The target is a bacterial RNA polymerase sigma factor 70 region 4 type 2 domain-containing protein.

Target sequence: MSAVAREIPVDPDHLARRPASEAQRSEKQEAIVDAVEELPELERSVVELLIWGGLTKVEVAEHLGISRSYVHKLWRRARVLLKGQLSDNN

Starting binder: QKFISTRNAKRLLRFLKKLEKKLKKKGKANKKDLKIAERGIKELENEVKKSPRIDRKFFAAKAAAILAALRGNPKLYKRNLRLQAKYAAALNAQ

Computed backbone of the complex, before any changes:
């Protein structure tokens, strides 16, 4: 069983620095929400349901009424778009 | 997998509430859709408070309907209301 934990932005130890950690986490979350808001409609819906909804891609496909392969395509495109938006300003 | 975790349910509720406030403040959603979404959020919040065991399929359909209302998408809203009713009926048949 290979368990590779790659680059997780949230760290439980951040609770020890609550005032600064909460402010920094809130500002980072707001930036992500703002970037997601600018996505095209379907890409945005996929991201919202996956990231905040906790749905699987199969479930996203069901609830959006699209194919699983299209969900994968939208997810890949959304990640490219988000990378560009979040990278441009810091 | 049959049930949504309380942690995930609360995380989604927090996101839906923040999104509703943002869209209302920016004037990006019509008032009828905001009222529909607001009612849905309150209903979902009450369900999370009442039970630690919320059916995952029912929860997903309700959350997707709220998002569709917030985004002014009547086709997706109707789809997810139908799915919500389907999964509610399946739970009652158990």
């Amino acid at each position: 069983m290979s368990a590779v934990a790659r680059e997780i932005p949230v760290d439980p130890d951040h609770l020890a620095r609550r005032p600064a950690s909460e402010a920094q986490r809130s500002e980072k979350q707001e930036a992500i929400v703002d970037a997601v808001e600018e996505l095209p409609e379907l890409e945005r819906s996929v991201v919202e349901l996956l990231i905040w909804g906790g749905l699987t891609k199969v479930e996203v496909a069901e609830h959006l009424g699209i194919s699983r392969s299209y969900v994968h395509k939208l997810w890949r495109r959304a990640r490219v778009l988000l990378k560009g938006q979040l990278s441009d300003n810091n | 997998q049959k049930f949504i975790s309380t942690r995930n349910a609360k995380r989604l509720l927090r996101f839906l509430k923040k999104l509703e406030k943002k869209l209302k403040k920016k004037g990006k959603a019509n008032k009828k859709d905001l009222k529909i979404a607001e009612r849905g959020i309150k209903e979902l919040e009450n369900e999370v408070k009442k039970s630690p065991r919320i059916d995952r399929k029912f929860f997903a359909a309700k959350a997707a309907a709220i998002l569709a209302a917030l985004r002014g998408n009547p086709k997706l809203y109707k789809r997810n209301l139908r799915l919500q009713a389907k999964y509610a009926a399946a739970l009652n048949a158990q």

Every structure and outcome here is a computed prediction, not a laboratory measurement.

Is F15D+A61V+L76M in the binder harmful or helpful? Very harmful, the prediction says, so the starting design remains the reference. F15, in the binder's first helix, rests against target E48 and W52, while A61 grazes target H63 and L76 meets target L64. The variant has no reliable pose. Replacing an aromatic ring with a negative charge beside a glutamate is the likeliest cause.

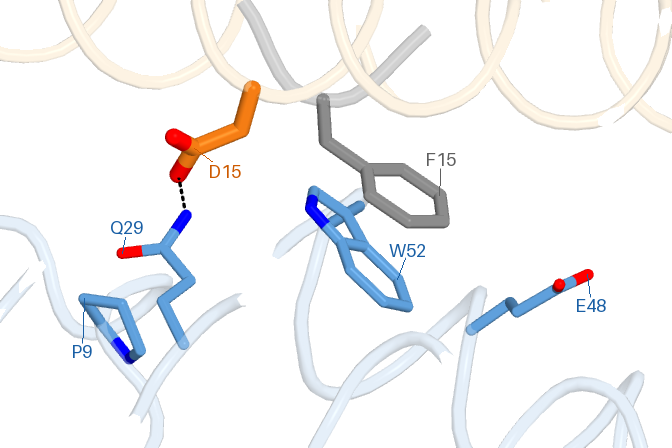
F15D near target E48 and W52, with the old side chain gray, the new one orange and target residues blue. In every panel, a dashed line is a polar contact in that particular model; some don't hold up in repeat predictions, and the text doesn't count them.

Does L19M+L76M+L83A reduce predicted affinity? No, it raises it, and this variant becomes the reference. L19 in the first helix only brushes target E37 and E48, whereas M19 packs against target V33. In the fourth helix, M76 trades target L64 for E41, and A83 keeps contact with target H63. Flexible methionines may fit better, but the whole pose shifts, so no single substitution earns the credit.

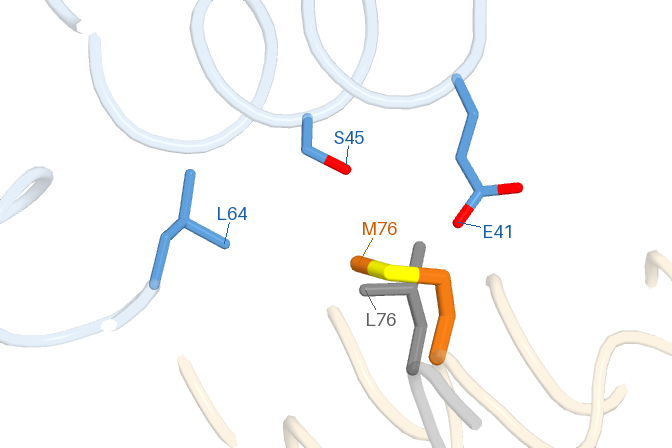
L76M near target E41 and L64, with the old binder overlaid on the new pose.

Is F15E+L23R+Y87N bad news for binding? Yes, predicted binding suffers badly. In the reference, F15 lies against target W52, L23 skims target E37, and Y87 hydrogen-bonds to target H63. No dependable pose emerges. An acid at position 15 is again the suspect, though the other substitutions may contribute.

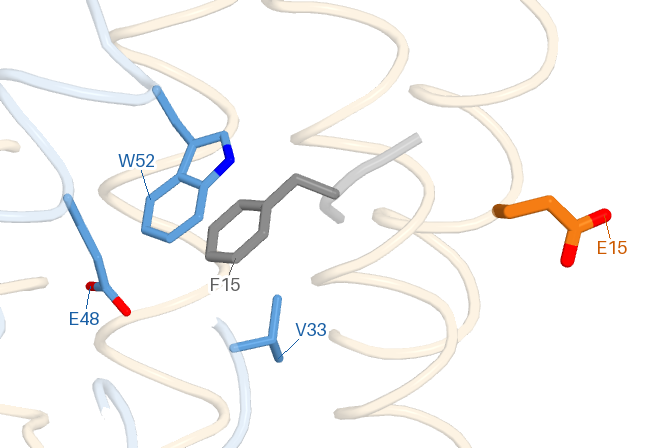
F15E overlaid on the reference pose near target V33, E48 and W52.

Does F15Y alone hurt or help? It is predicted to help, and the new reference carries it. Tyrosine keeps the ring against target W52, adds packing with target V33 and E48, and hydrogen-bonds to E48. The site appears to suit a ring tipped with a hydrogen-bond donor.

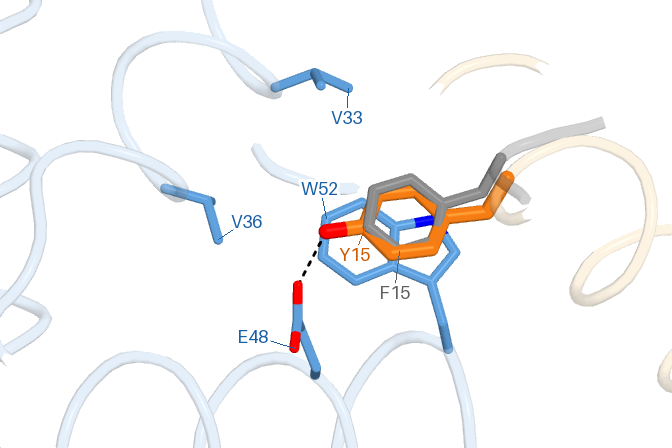
F15Y among target V33, E48 and W52.

Does L12F+M19V+K22L lower affinity? No, computed affinity rises, and all three first-helix substitutions enter the reference. F12 extends leucine's contact with target W52 to G53, while V19 gives up methionine's packing on target V33. L22 loses lysine's salt bridges to target E30 and D34 but lies across V33, D34 and E37. Broader packing may outweigh the lost charge pairs, though the individual effects are not separated.

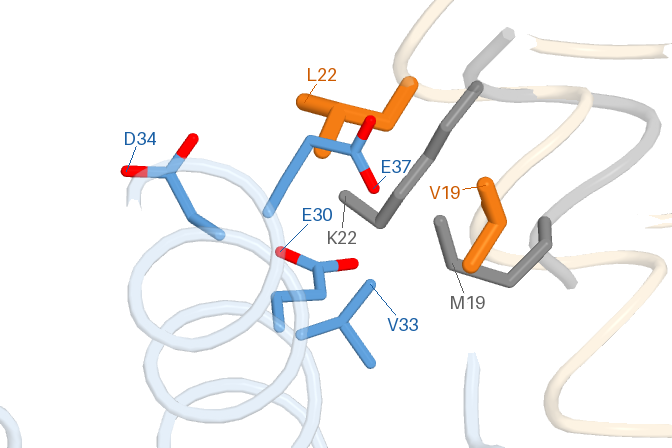
K22L and M19V beside target E30, V33, D34 and E37.

Is R71Q bad news? Yes, modelled binding weakens, and the reference stands. R71, in the third helix, forms salt bridges with target E37 and E48 despite sitting near the positive target R44. Glutamine hydrogen-bonds to E37 and R44 instead. The salt bridges seem to be worth more than relief from that repulsion.

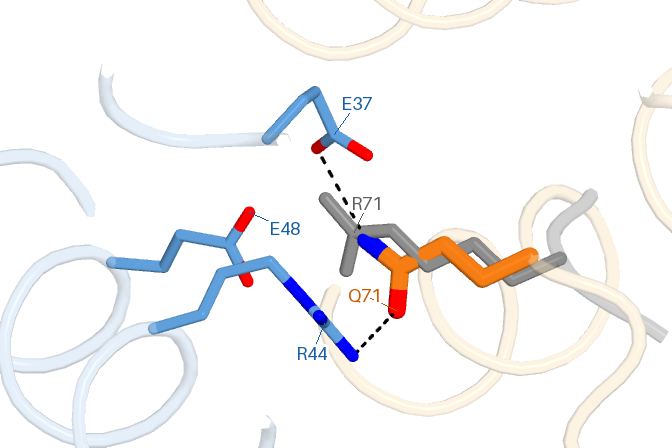
R71Q among target E37, R44 and E48.

Is K18R+A64M+L81K harmful or helpful? Neither, by prediction, so it is not kept. R18 exchanges lysine's hydrogen bond to target Q29 for packing and still touches target V33. M64, in the third helix, reaches target S45, E48 and L49, where alanine made no lasting contact. Position 81 stays off the interface. Extra contact alone evidently need not improve a design.

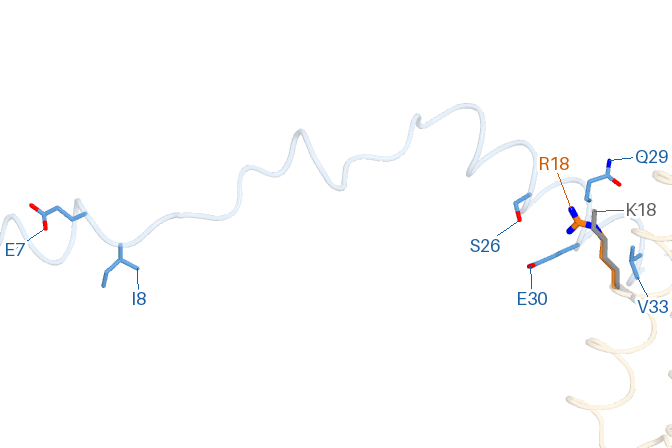
K18R near target Q29 and V33.

Does N8A+A64M+R79K reduce affinity? Yes, the predicted drop is large, with no trustworthy pose. Binder N8 and A64 have no persistent target contact, R79 only grazes target L64, and M64 was tolerated in the previous variant. The contacts do not explain this loss.

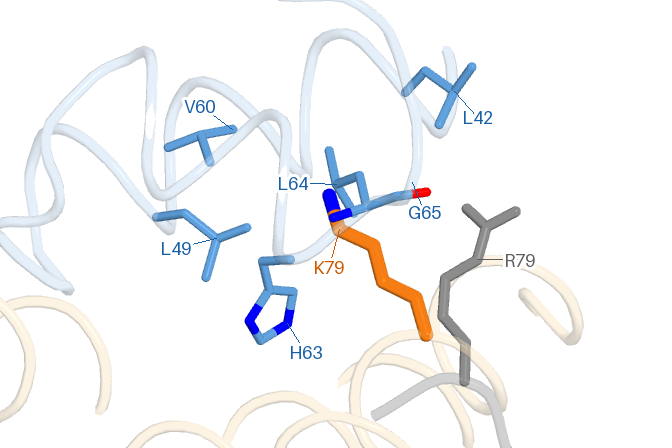
R79K overlaid on the reference pose near target H63, L64 and G65.

Is K18R by itself bad news? No, predicted binding is about the same, and the reference keeps lysine. Arginine again packs against target Q29 and V33 without the hydrogen bond. Either long, positive side chain seems adequate here.

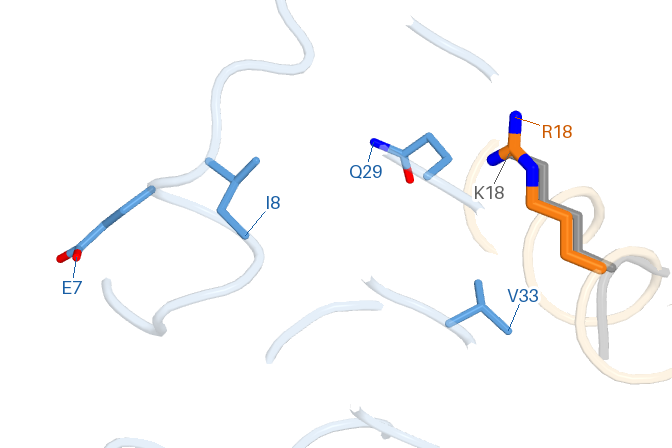
K18R beside target Q29 and V33.

Does Y15E+L22K+L23I harm or help? It harms greatly in the model, which finds no convincing pose. The variant removes the Y15 ring from target V33, E48 and W52, and alters both leucines lying against target E37. Lysine served at position 22 in earlier references, so suspicion falls mainly on glutamate, which could repel target E48.

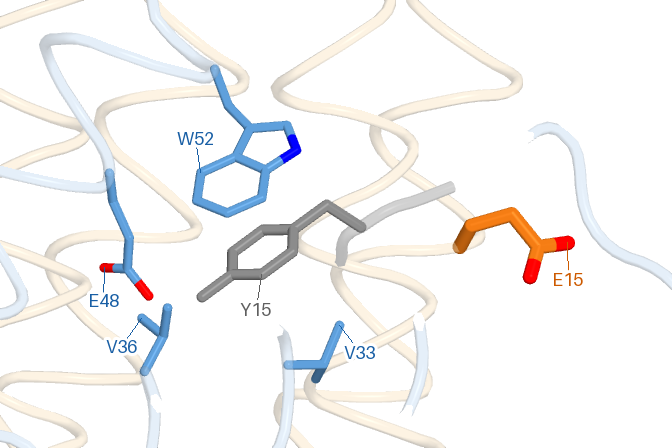
Y15E overlaid on the reference pose near target V33, E48 and W52.

Does R11Y+R56A+K57R weaken binding? Yes, the prediction is far poorer and the pose uncertain. In the reference, R11 hydrogen-bonds to the backbone of target I51 and leans on W52. In the third helix, R56 forms a salt bridge with target E59, and K57 packs against that same residue. Alanine cannot pair with E59, which may matter, as may losing R11.

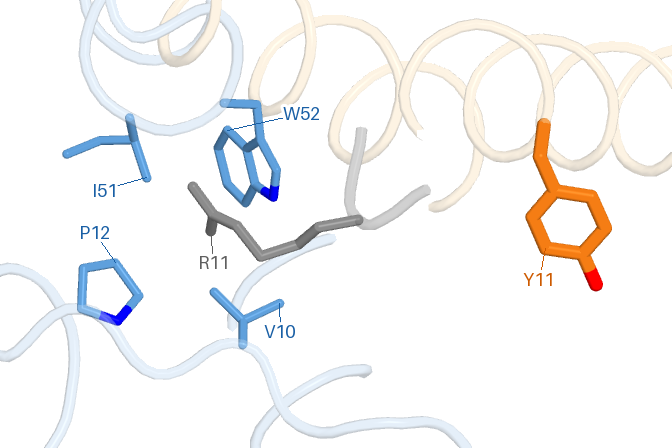
R11Y overlaid on the reference pose near target I51 and W52.

Is R56K bad news? No, it is neutral in the prediction, and is not adopted. Lysine preserves the salt bridge to target E59, hydrogen-bonds to the backbone of target G54 and touches L55 in the same loop. The charge seems to matter more than which residue supplies it.

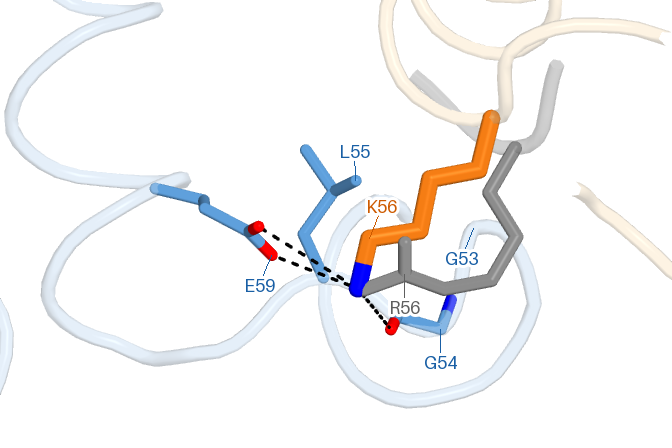
R56K near target G54, L55 and E59.

Is L22I+R56E+M76I harmful or helpful? Severely harmful, as computed, leaving no credible pose. Isoleucine replaces both L22, against target V33, D34 and E37, and M76, against target E41. Its branching might fit poorly, but the clearer suspect is E56, which puts a negative charge where arginine paired with target E59.

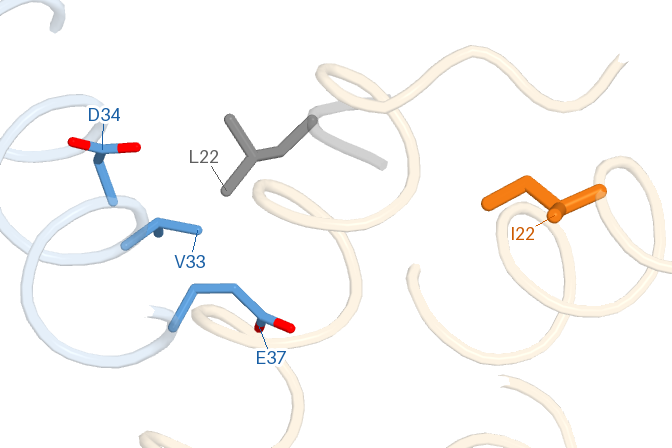
L22I overlaid on the reference pose near target V33, D34 and E37.

Does E47I reduce affinity? No, predicted affinity holds roughly steady, and the reference is unchanged. Position 47 lies in the binder's second helix, where neither side chain makes lasting contact with the target. That probably explains why so large a chemical change matters so little.

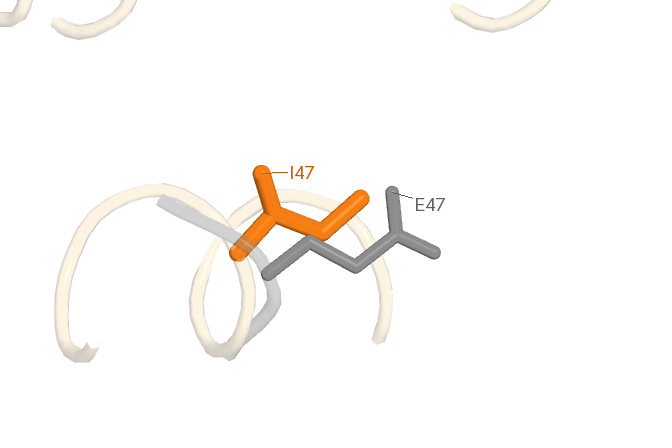
E47I, with no target residue close enough to be drawn.

Is R11Y+Y15I+K57F bad news for binding? Yes, predicted binding falls sharply, although a pose survives. Y11 still touches target W52 but loses the hydrogen bond to the target I51 backbone. I15 keeps target V33 and W52 but loses E48 altogether. F57 adds target L55 to its contact with E59. Greasy packing seems a poor exchange for those hydrogen bonds and positive charges near an acidic surface.

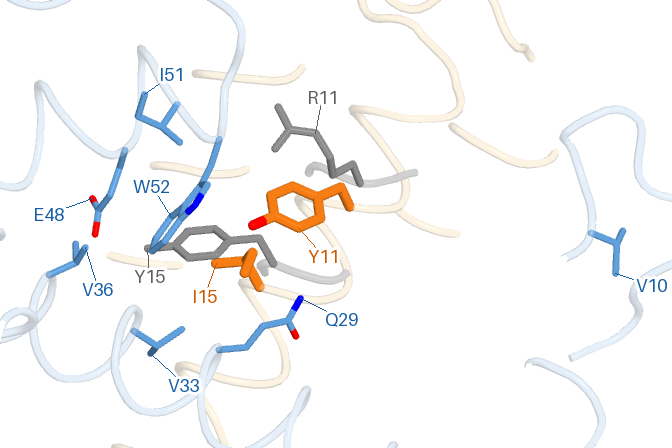
Y15I and R11Y near target V33, E48, I51 and W52.

Does R11K+K18R+A29V hurt or help? Neither, the model suggests, so the reference stays. K11 loses the bond to target I51 and only brushes W52, R18 hydrogen-bonds to target Q29 as lysine did, and binder position 29 sits in a loop without stable contact. The I51 bond therefore looks dispensable, at least with the positive charge retained.

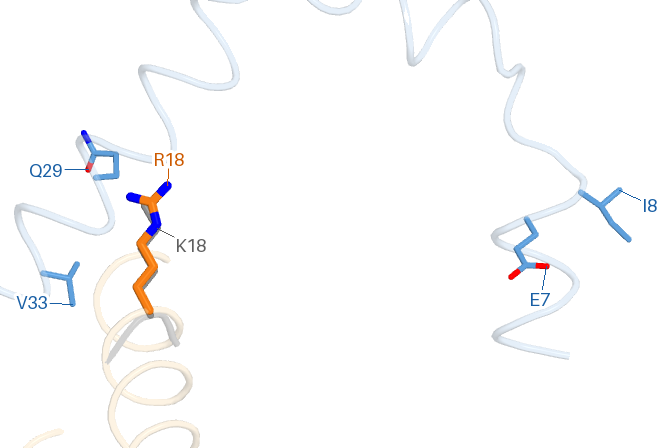
K18R next to target Q29 and V33.

Does R11A+R56N+R71Y lower affinity? Yes, steeply by prediction, and no firm pose remains. The variant removes arginines facing target I51 and W52, target E59, and target E37 and E48, respectively. None of the replacements can form a salt bridge. Lost charge pairing is a plausible cause, consistent with R71Q.

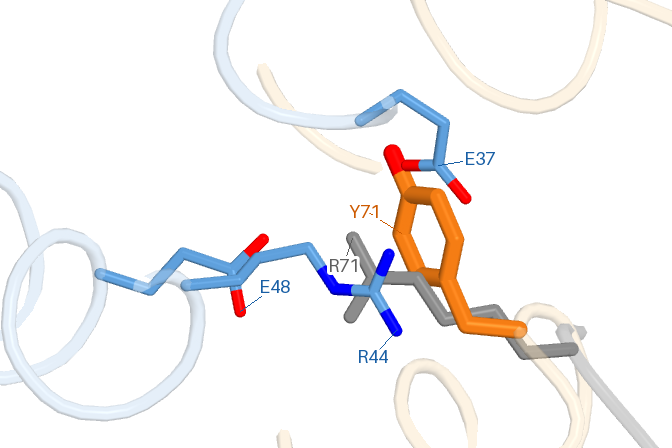
R71Y overlaid on the reference pose near target E37, R44 and E48.

Is K18R+K26L+Y87R bad news? No, computed binding hardly moves, and the variant is set aside. R18 retains target Q29 and V33. L26 gives up salt bridges to target D34 and E38, and R87 gives up the hydrogen bond to target H63. Those contacts may be expendable, or offset by new ones, including a salt bridge from binder K57 to target E59.

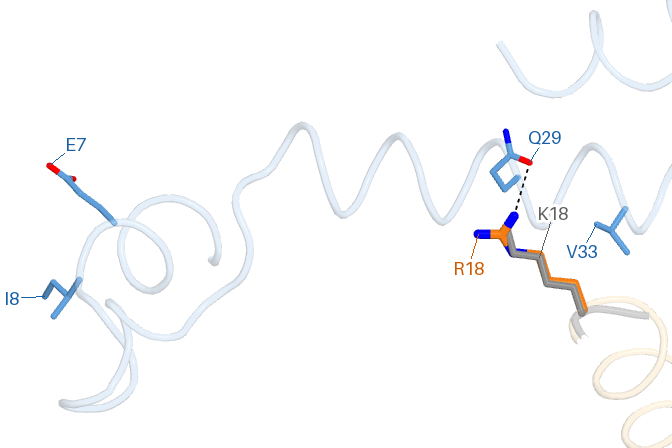
K18R alongside target Q29 and V33.

Is L22G+R56Y+A83Y harmful or helpful? Strongly harmful, the prediction indicates, with no secure pose. Glycine removes the side chain covering target V33, D34 and E37 and can destabilize a helix. Y56 cannot form a salt bridge with target E59, and Y83 adds bulk where alanine just skims target H63. Any of these could contribute.

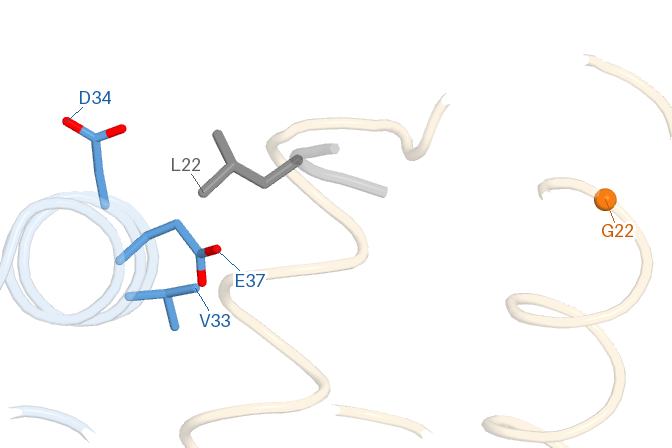
L22G overlaid on the reference pose near target V33, D34 and E37.

The best design overall is the reference established by L12F+M19V+K22L. Relative to the start it carries L12F+F15Y+L19V+K22L+L76M+L83A, and it is predicted to bind far better, with a confidently modelled interface.

Final binder: QKFISTRNAKRFLRYLKKVEKLLKKKGKANKKDLKIAERGIKELENEVKKSPRIDRKFFAAKAAAILAALRGNPKMYKRNLRAQAKYAAALNAQ

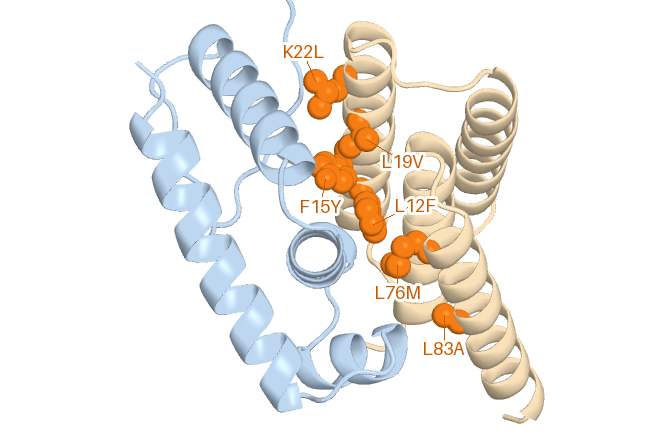
The final complex, with the target pale blue, the binder pale orange and side chains that differ from the start as orange spheres.

The predictions favor a binder whose first helix covers target V33 and W52. Tyrosine at binder position 15 has the clearest support, joining ring packing to a hydrogen bond with target E48. F12, L22 and M76 also suit the interface, though each arrived with other substitutions.

Around that packing, the predictions favor positive side chains: arginine at binder position 71 for target E37 and E48, and arginine or lysine at 56 for target E59. Either also serves at 11 and 18, while the contacts of binder K26 and Y87 appear less important.

The changes to avoid are acids or isoleucine at binder position 15, loss of positive charge at 11, 56 or 71, and glycine at 22. Apart from R71Q, these warnings rest on variants with several substitutions, so they remain inferences.